Designing an antibody against a Clostridiales carrier domain-containing protein

A phenylalanine in a surface loop offers an antibody both an aromatic ring to press against and a backbone to hydrogen-bond with. It belongs to the target, a carrier domain-containing protein from a Clostridiales bacterium. All structures and outcomes here are computed predictions, untested by experiment.

Target sequence: MTRRELMERICEITREATGAALSETESLKESGLDSLALVTVIAGIEERFGFFFRDDDLDPERLTTLEALAEITEKYI

Starting antibody Fv: VH: QVQLQQSGPELVKPGASVKISCKASGYDFTDNIMSWVKQRPGEGPEWIGRIWPYFDFPSSTGKFKDKATLTADKSSNTAYIHLSSLTSEDSAVYFCARVHAKDSLDYWGQGTTLTVSS VL: DIQMTQSPASLSASVGEAVTITCRLSENVDDYLAWYQQKQGKSPQLLVYRASNLFEGVPSRFSGSGSGTQFSLKINSLQPEDFGTYYCQHSWLGIPTFGGGTKLEIK

Co-folded model of the target and the binder:
């Protein structure tokens, strides 16, 4: 799976879980994801790909953009 | 000193539910993920799931998804596991354990023995 | 599915001996491996995290080594209080998974 394909899948998951449309150029906060919505997206990624983010990857300061989510997710898939 | 104090042993009938508590002290409760672990007699530990108390964000394996509900109360520094529709397969010792570096579990509660008996 | 083999399953040794317990995995788990000691009727206790880091308060006679697919826990100069069951644990894919255990009995 390419980085672009993964980012598209994360956008799909986010829309299904929260109704939000993520931007490739804006932060997740600027796309309208508050802390609760971010947790919902993380849980959606975990369920879709069959893994749990490890403790050292569960950092709100690292989980800031669509590309950051994709980069961290790639470690598990 | 980090301490995890669990609620006392439970003896329950099949089909019942139980809620086990784990009160944390000696650290900021929201700084660490809390795991729950099941151990049946003569067996090794089996990880149930975890909760990140800061967000009240639980995760559990598919085996436990419909069995266990993990919650946290930040005001009392207490994590909970709620076990439903109990059967004899659920008889075990249940531990809470604090997540440390690389998902190691550094401090453990004393364990709560659950016995499901007719 | 990651296969995890902990060996030996049981071990008897005398006070003062050195023992080694191994944990082998079918896939590379980097350093996401920990070792625990569990005495009968008690909770597990962390000995080693990140494969080789000794947890605070653990006696220096304990040491962990290895990376990737093969890991060892060594106990130098075995003491009477070291009897119990030892577990390795990996967390590949973010799911802590424990080995089958090694029961250590003191002669």

Heavy and light chain residues carry the prefixes H: and L:, numbered sequentially along each chain. Unprefixed residues, such as that phenylalanine, Phe52, are the target's. Each trial is compared with the template, the best design so far.

What does H:R50K + H:F55M + L:L93F + L:G94I do? The variant is much less likely to bind, by the model, and cannot be placed reliably. In the template, H:Arg50 forms a salt bridge with Glu46 and a hydrogen bond to the Phe53 backbone, a double role that lysine may struggle to fill. However, the mutations also alter H:Phe55, which rests on Ser35, Val39 and Pro60, and the light-chain loop beside Phe52, so the cause is unresolved.

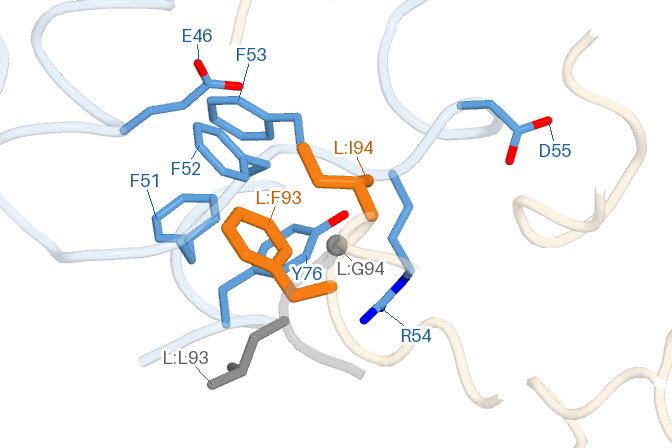
L:L93F + L:G94I, overlaid on the template's pose near Phe52, Arg54 and Tyr76, with old side chains gray, new ones orange and target residues blue. Each close-up shows one of several predicted models, with close polar atoms joined by dashes; only those that persist from model to model count as bonds in the text.

How does H:S59N + H:D103K fare? The modelled interface deteriorates sharply, leaving no trustworthy arrangement. H:Ser59 lies against Phe52, while H:Asp103 lies against Arg54 and hydrogen-bonds with Asp55. Lysine would remove the like-charge pairing with Asp55 but could create another with Arg54, and asparagine may crowd Phe52.

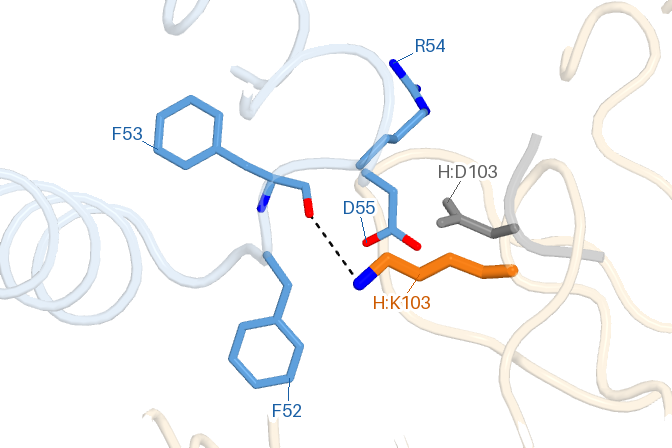
H:D103K beside Arg54 and Asp55.

What follows from H:W52M + L:S91V? Binding becomes far less likely, by the model, and the antibody's position is uncertain. H:Trp52 covers Leu58 and Pro60 with a flat ring that flexible methionine may replace poorly. L:Ser91 only grazes Arg54, though a branched valine could also disturb its loop.

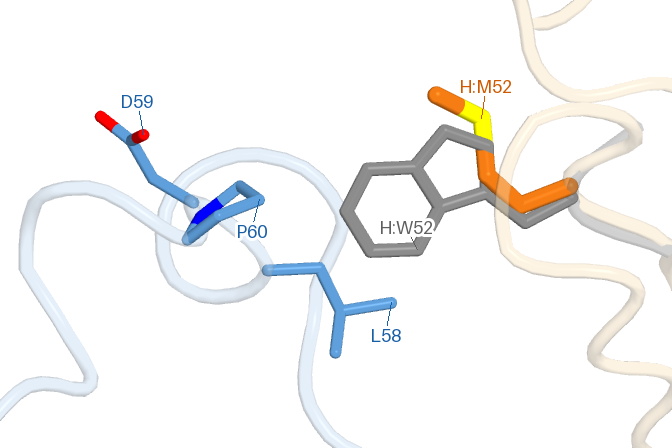
H:W52M, overlaid on the template's pose near Leu58 and Pro60.

What happens with H:F57E + L:Y32D? The modelled interface deteriorates greatly, with no dependable docking. H:Phe57 sits on a nonpolar helical patch of Val39, Ile42 and Ala43, and L:Tyr32 both packs and hydrogen-bonds with Arg54 and Asp56. Replacing these rings with acids probably costs packing and puts negative charge near Glu46 and Asp56.

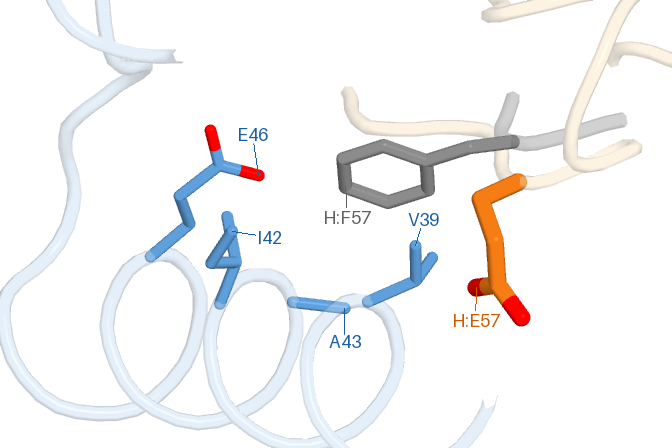
H:F57E beside Val39, Ile42, Ala43 and Glu46.

Where does H:V99M + L:Y32V lead? The model rates this variant less likely to bind and finds no convincing placement. Valine cannot make the side-chain hydrogen bonds of L:Tyr32, and methionine adds length where H:Val99 already meets Asp55. Either could contribute.

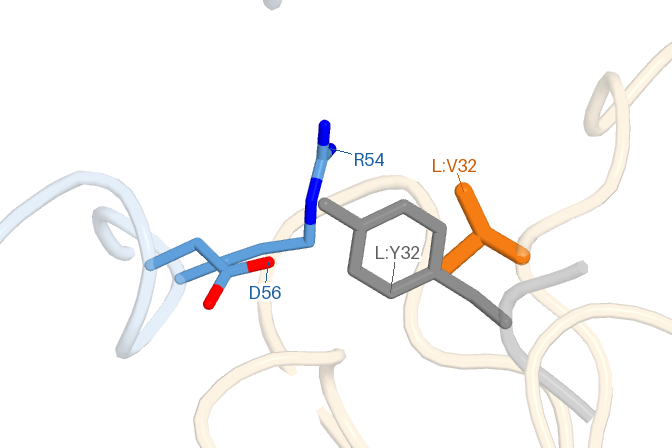
L:Y32V beside Arg54 and Asp56.

What is the effect of H:F55I + H:H100E? The modelled interface improves, and this becomes the template. H:Ile55 keeps the contact with Val39 but gives up Ser35 and Pro60, while neighboring H:Tyr54 now rests on Pro60. The smaller side chain may let the loop settle differently. H:Glu100 only brushes Asp55, as histidine did, so the contacts do not explain its part.

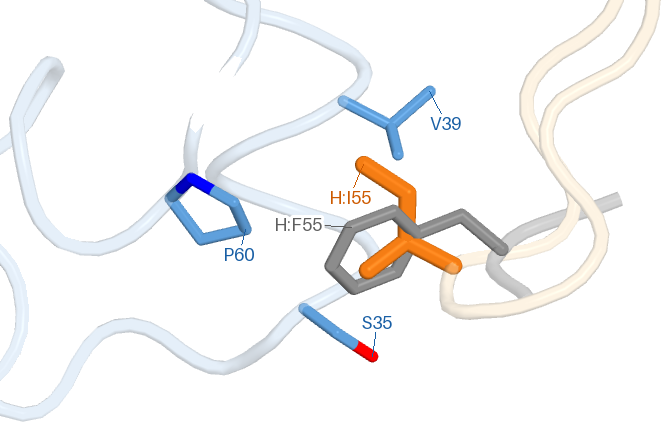
H:F55I beside Ser35, Val39 and Pro60.

How does the model judge L:L93I + L:G94L? Binding is much less likely, and no reliable complex emerges. L:Leu93 makes a backbone-to-backbone hydrogen bond with Phe52. Branching close to the backbone at L:93, or losing glycine's flexibility at L:94, could distort the loop that presents this bond.

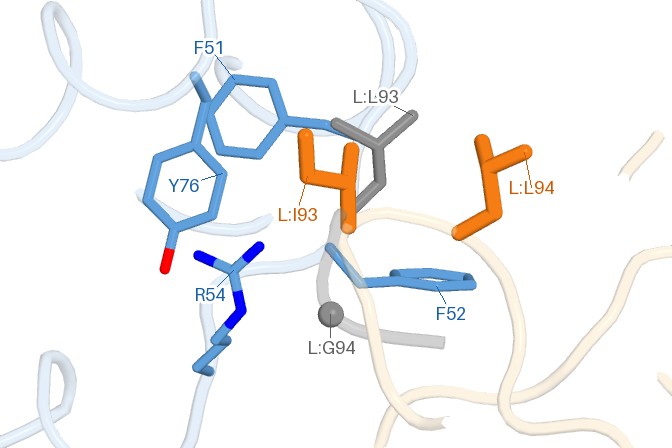
L:L93I + L:G94L, overlaid near Phe51, Phe52, Arg54 and Tyr76.

What comes of H:I33S + H:W52F? The modelled interface improves greatly, and both mutations enter the template. Where H:Ile33 merely pressed against Asp55, serine hydrogen-bonds to it through both side chain and backbone. H:Phe52 trades tryptophan's contacts with Asp59 and Pro60 for Asp55, keeping Leu58. H:Arg50 gains a salt bridge to Asp55, and H:Ile55 reaches Leu58 and Pro60, while H:Val99 and H:Asp103 lose contacts with Asp55. Together, the smaller residues seem to give this carboxylate a better-matched polar pocket.

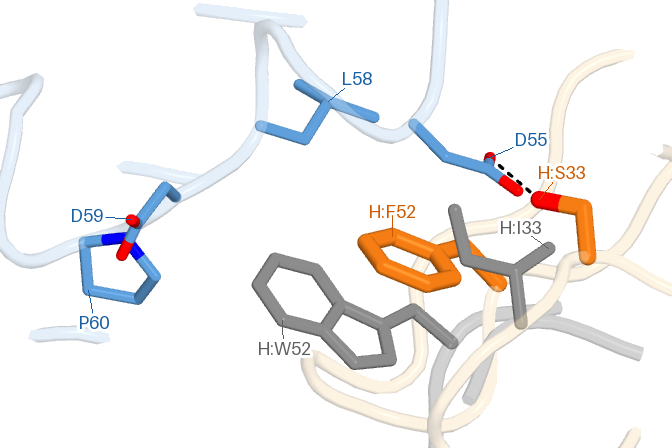
H:I33S + H:W52F beside Asp55, Leu58, Asp59 and Pro60.

What does H:A101S + L:I95P bring? By the model, the variant is less likely to bind. Proline still touches Phe52, as isoleucine did, but the backbone hydrogen bonds from L:Leu93 to Phe52 and from L:Ser91 to Arg54 disappear. Its rigid ring may reshape the loop. H:Ser101 adds only a glancing contact with Asp56.

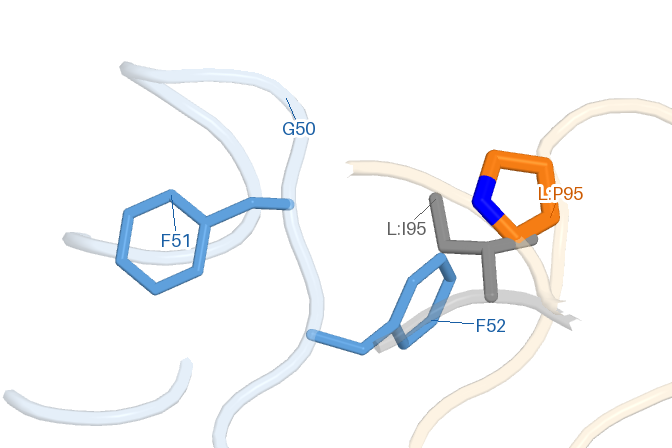
L:I95P beside Gly50, Phe51 and Phe52.

How does H:D31N + H:F52V + H:F57N + L:I95S turn out? The modelled interface deteriorates severely, and the docking becomes unreliable. H:Asp31 hardly meets the target, but the other mutations shrink side chains covering Leu58, the Val39 patch and Phe52. Losing so much nonpolar surface at once is a plausible cause.

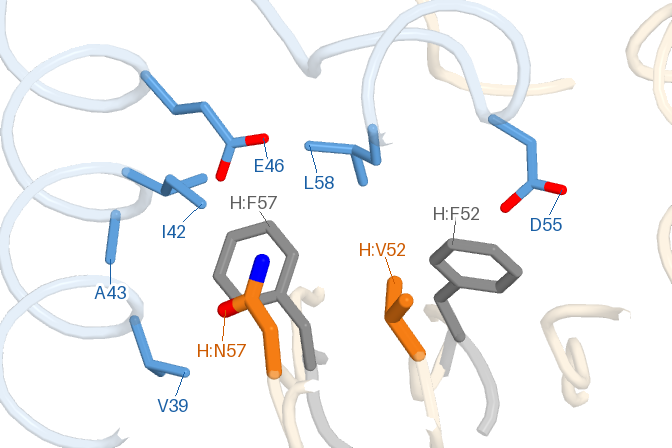
H:F52V + H:F57N beside Val39, Ile42, Glu46, Asp55 and Leu58.

What about H:F52A + L:L93Q? Binding is less likely, by the model. Alanine scarcely reaches Leu58 and no longer supports Asp55, whose salt bridge with H:Arg50 is lost. L:Gln93 keeps the backbone bond with Phe52 and adds a hydrogen bond to the Tyr76 backbone, but gives up leucine's packing against Phe51 and Tyr76. The new bond apparently cannot offset these losses.

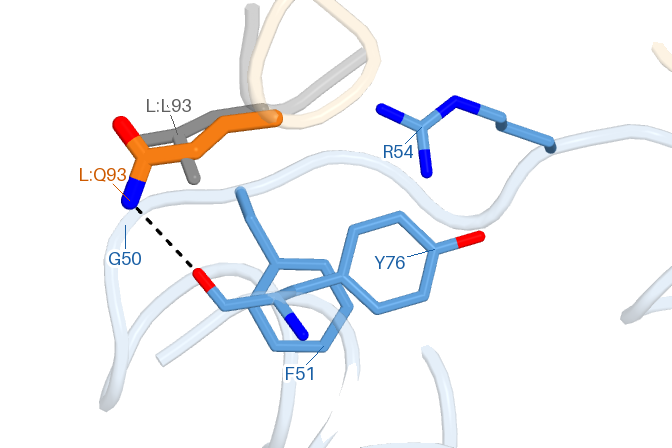
L:L93Q beside Phe51, Arg54 and Tyr76.

What results from H:F57H + H:A101S + L:L93R + L:P96W? The modelled interface improves, and all four mutations join the template. H:His57 loses Leu58 but keeps a ring on Val39, Ile42 and Ala43, adding a hydrogen bond to Glu46. L:Arg93 retains Phe51 packing and the backbone bond with Phe52, while reaching the backbones of Phe49 and Tyr76. H:Ser101 skims Asp56, L:Trp96 has no lasting target contact, and the bond from L:Ser91 to Arg54 is lost. Adding hydrogen bonds while keeping most packing may explain the gain, though no mutation is isolated.

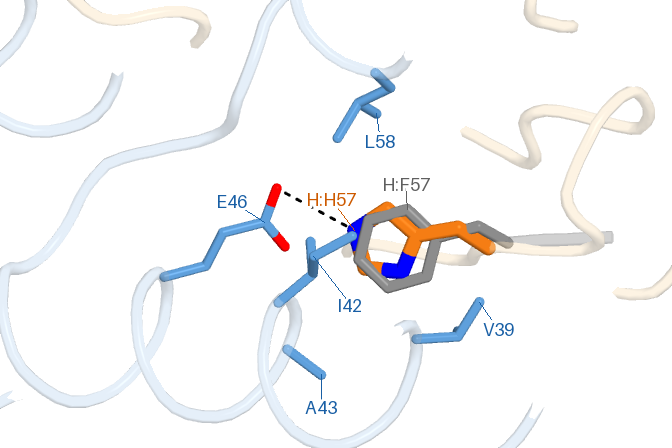
H:F57H beside Val39, Ile42, Ala43 and Glu46.

How does H:P58L + L:G94P perform? The variant is far less likely to bind, by the model, which cannot settle on a placement. H:Pro58 and L:Gly94 make only marginal contact with Glu46 and Phe52, respectively, so direct contacts explain little. Both adjoin interface residues, and removing or adding proline may change the shape of their loops.

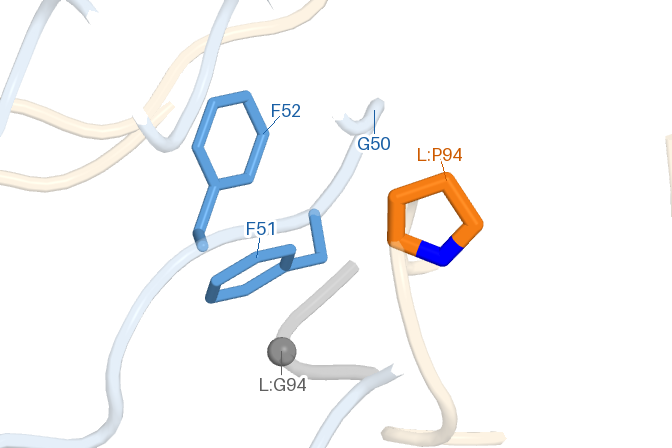
L:G94P, overlaid on the template's pose near Gly50, Phe51 and Phe52.

What does H:Y54F + H:S101R yield? The modelled interface is essentially unchanged, and the template stays. Phenylalanine rests on Pro60 just as tyrosine does, suggesting that the hydroxyl is dispensable. H:Arg101 finds no steady partner, and serine's faint contact with Asp56 is lost at no evident cost.

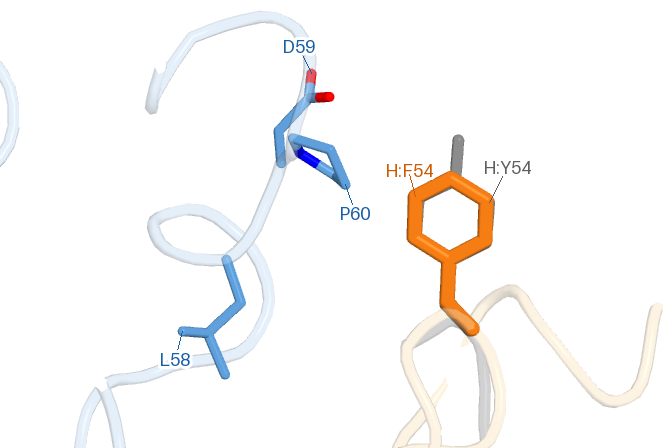
H:Y54F beside Leu58, Asp59 and Pro60.

What is the outcome of H:D31H + H:I55L + H:H57K + L:I95F? The modelled interface deteriorates. H:Lys57 forms a salt bridge with Glu46, but H:Arg50 loses its bridges to Glu46 and Asp55, and H:Ser59 loses its hydrogen bond to Glu46. Lysine may be competing with an established network. H:Leu55 keeps Leu58 but drops Val39 and Pro60, and H:His31 stays clear of the target. L:Phe95 extends its packing to Gly50 and Phe51, and L:Arg93 gains a bond to the Gly50 backbone, apparently without compensating.

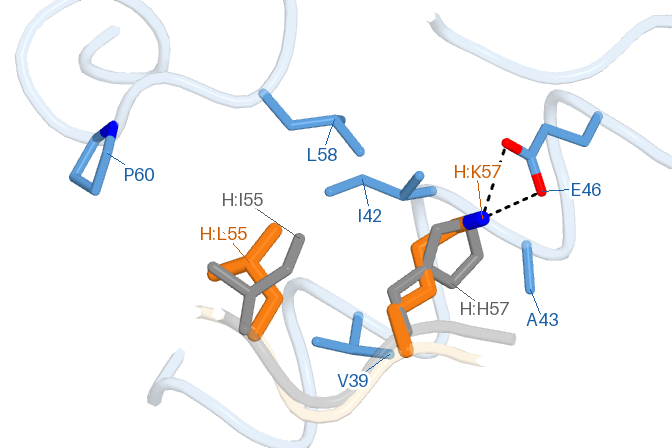
H:I55L + H:H57K beside Val39, Ile42, Glu46, Leu58 and Pro60.

What does the model make of H:S33Y + H:Y54R + H:V99I + L:Y32N? Binding is much less likely, and no credible complex is found. Tyrosine at H:33 probably crowds the pocket where serine holds Asp55, and arginine at H:54 removes the ring on Pro60. H:Val99 and L:Tyr32 contact the target only lightly in this template, though their mutations cannot be excluded as causes.

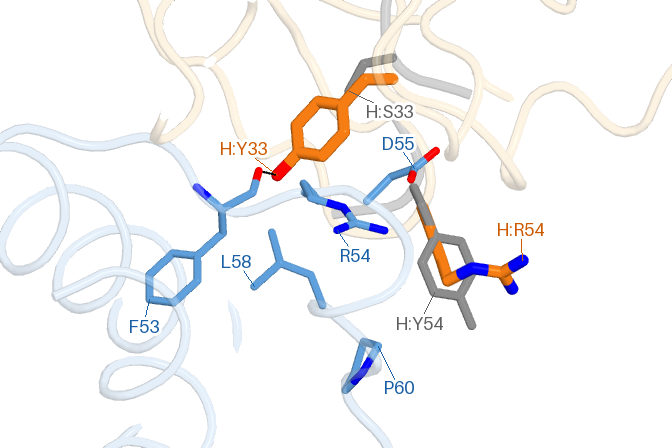
H:S33Y + H:Y54R beside Asp55, Leu58 and Pro60.

The best design carries H:I33S + H:W52F + H:F55I + H:F57H + H:H100E + H:A101S + L:L93R + L:P96W. By the model, it is far more likely to bind than the starting antibody, and its interface is predicted with confidence.

Its sequence: VH: QVQLQQSGPELVKPGASVKISCKASGYDFTDNSMSWVKQRPGEGPEWIGRIFPYIDHPSSTGKFKDKATLTADKSSNTAYIHLSSLTSEDSAVYFCARVESKDSLDYWGQGTTLTVSS VL: DIQMTQSPASLSASVGEAVTITCRLSENVDDYLAWYQQKQGKSPQLLVYRASNLFEGVPSRFSGSGSGTQFSLKINSLQPEDFGTYYCQHSWRGIWTFGGGTKLEIK

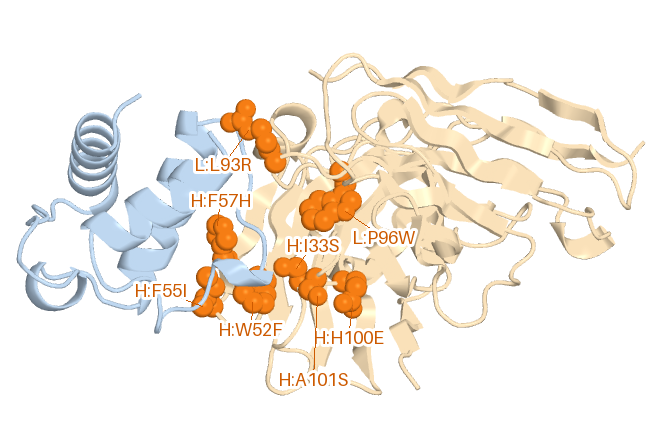
The final complex, with the target pale blue, the antibody pale orange and side chains that differ from the start as orange spheres.

The predictions favor polar partners for the target's acids: a small hydrogen-bond donor at H:33 for Asp55, arginine at H:50 bridging Asp55 and Glu46, and H:His57 and H:Ser59 bonding to Glu46. Framework H:Lys65 pairs with Glu47. For the nonpolar surface around Val39, Ile42, Ala43, Leu58 and Pro60, they favor modest rings at H:52 and H:57, an aromatic at H:54 and isoleucine at H:55. The target's Phe52 is held by H:Trp47, H:Ser59, L:Ile95 and the backbone of L:93, where arginine also reaches the Phe49 and Tyr76 backbones.

The predictions argue against bulk at H:33, removing the ring at H:52 or H:57, stripping L:Tyr32, replacing L:Gly94 and putting proline at L:95. Since every trial combines mutations, these preferences remain inferences, best supported where different substitutions at one position point the same way.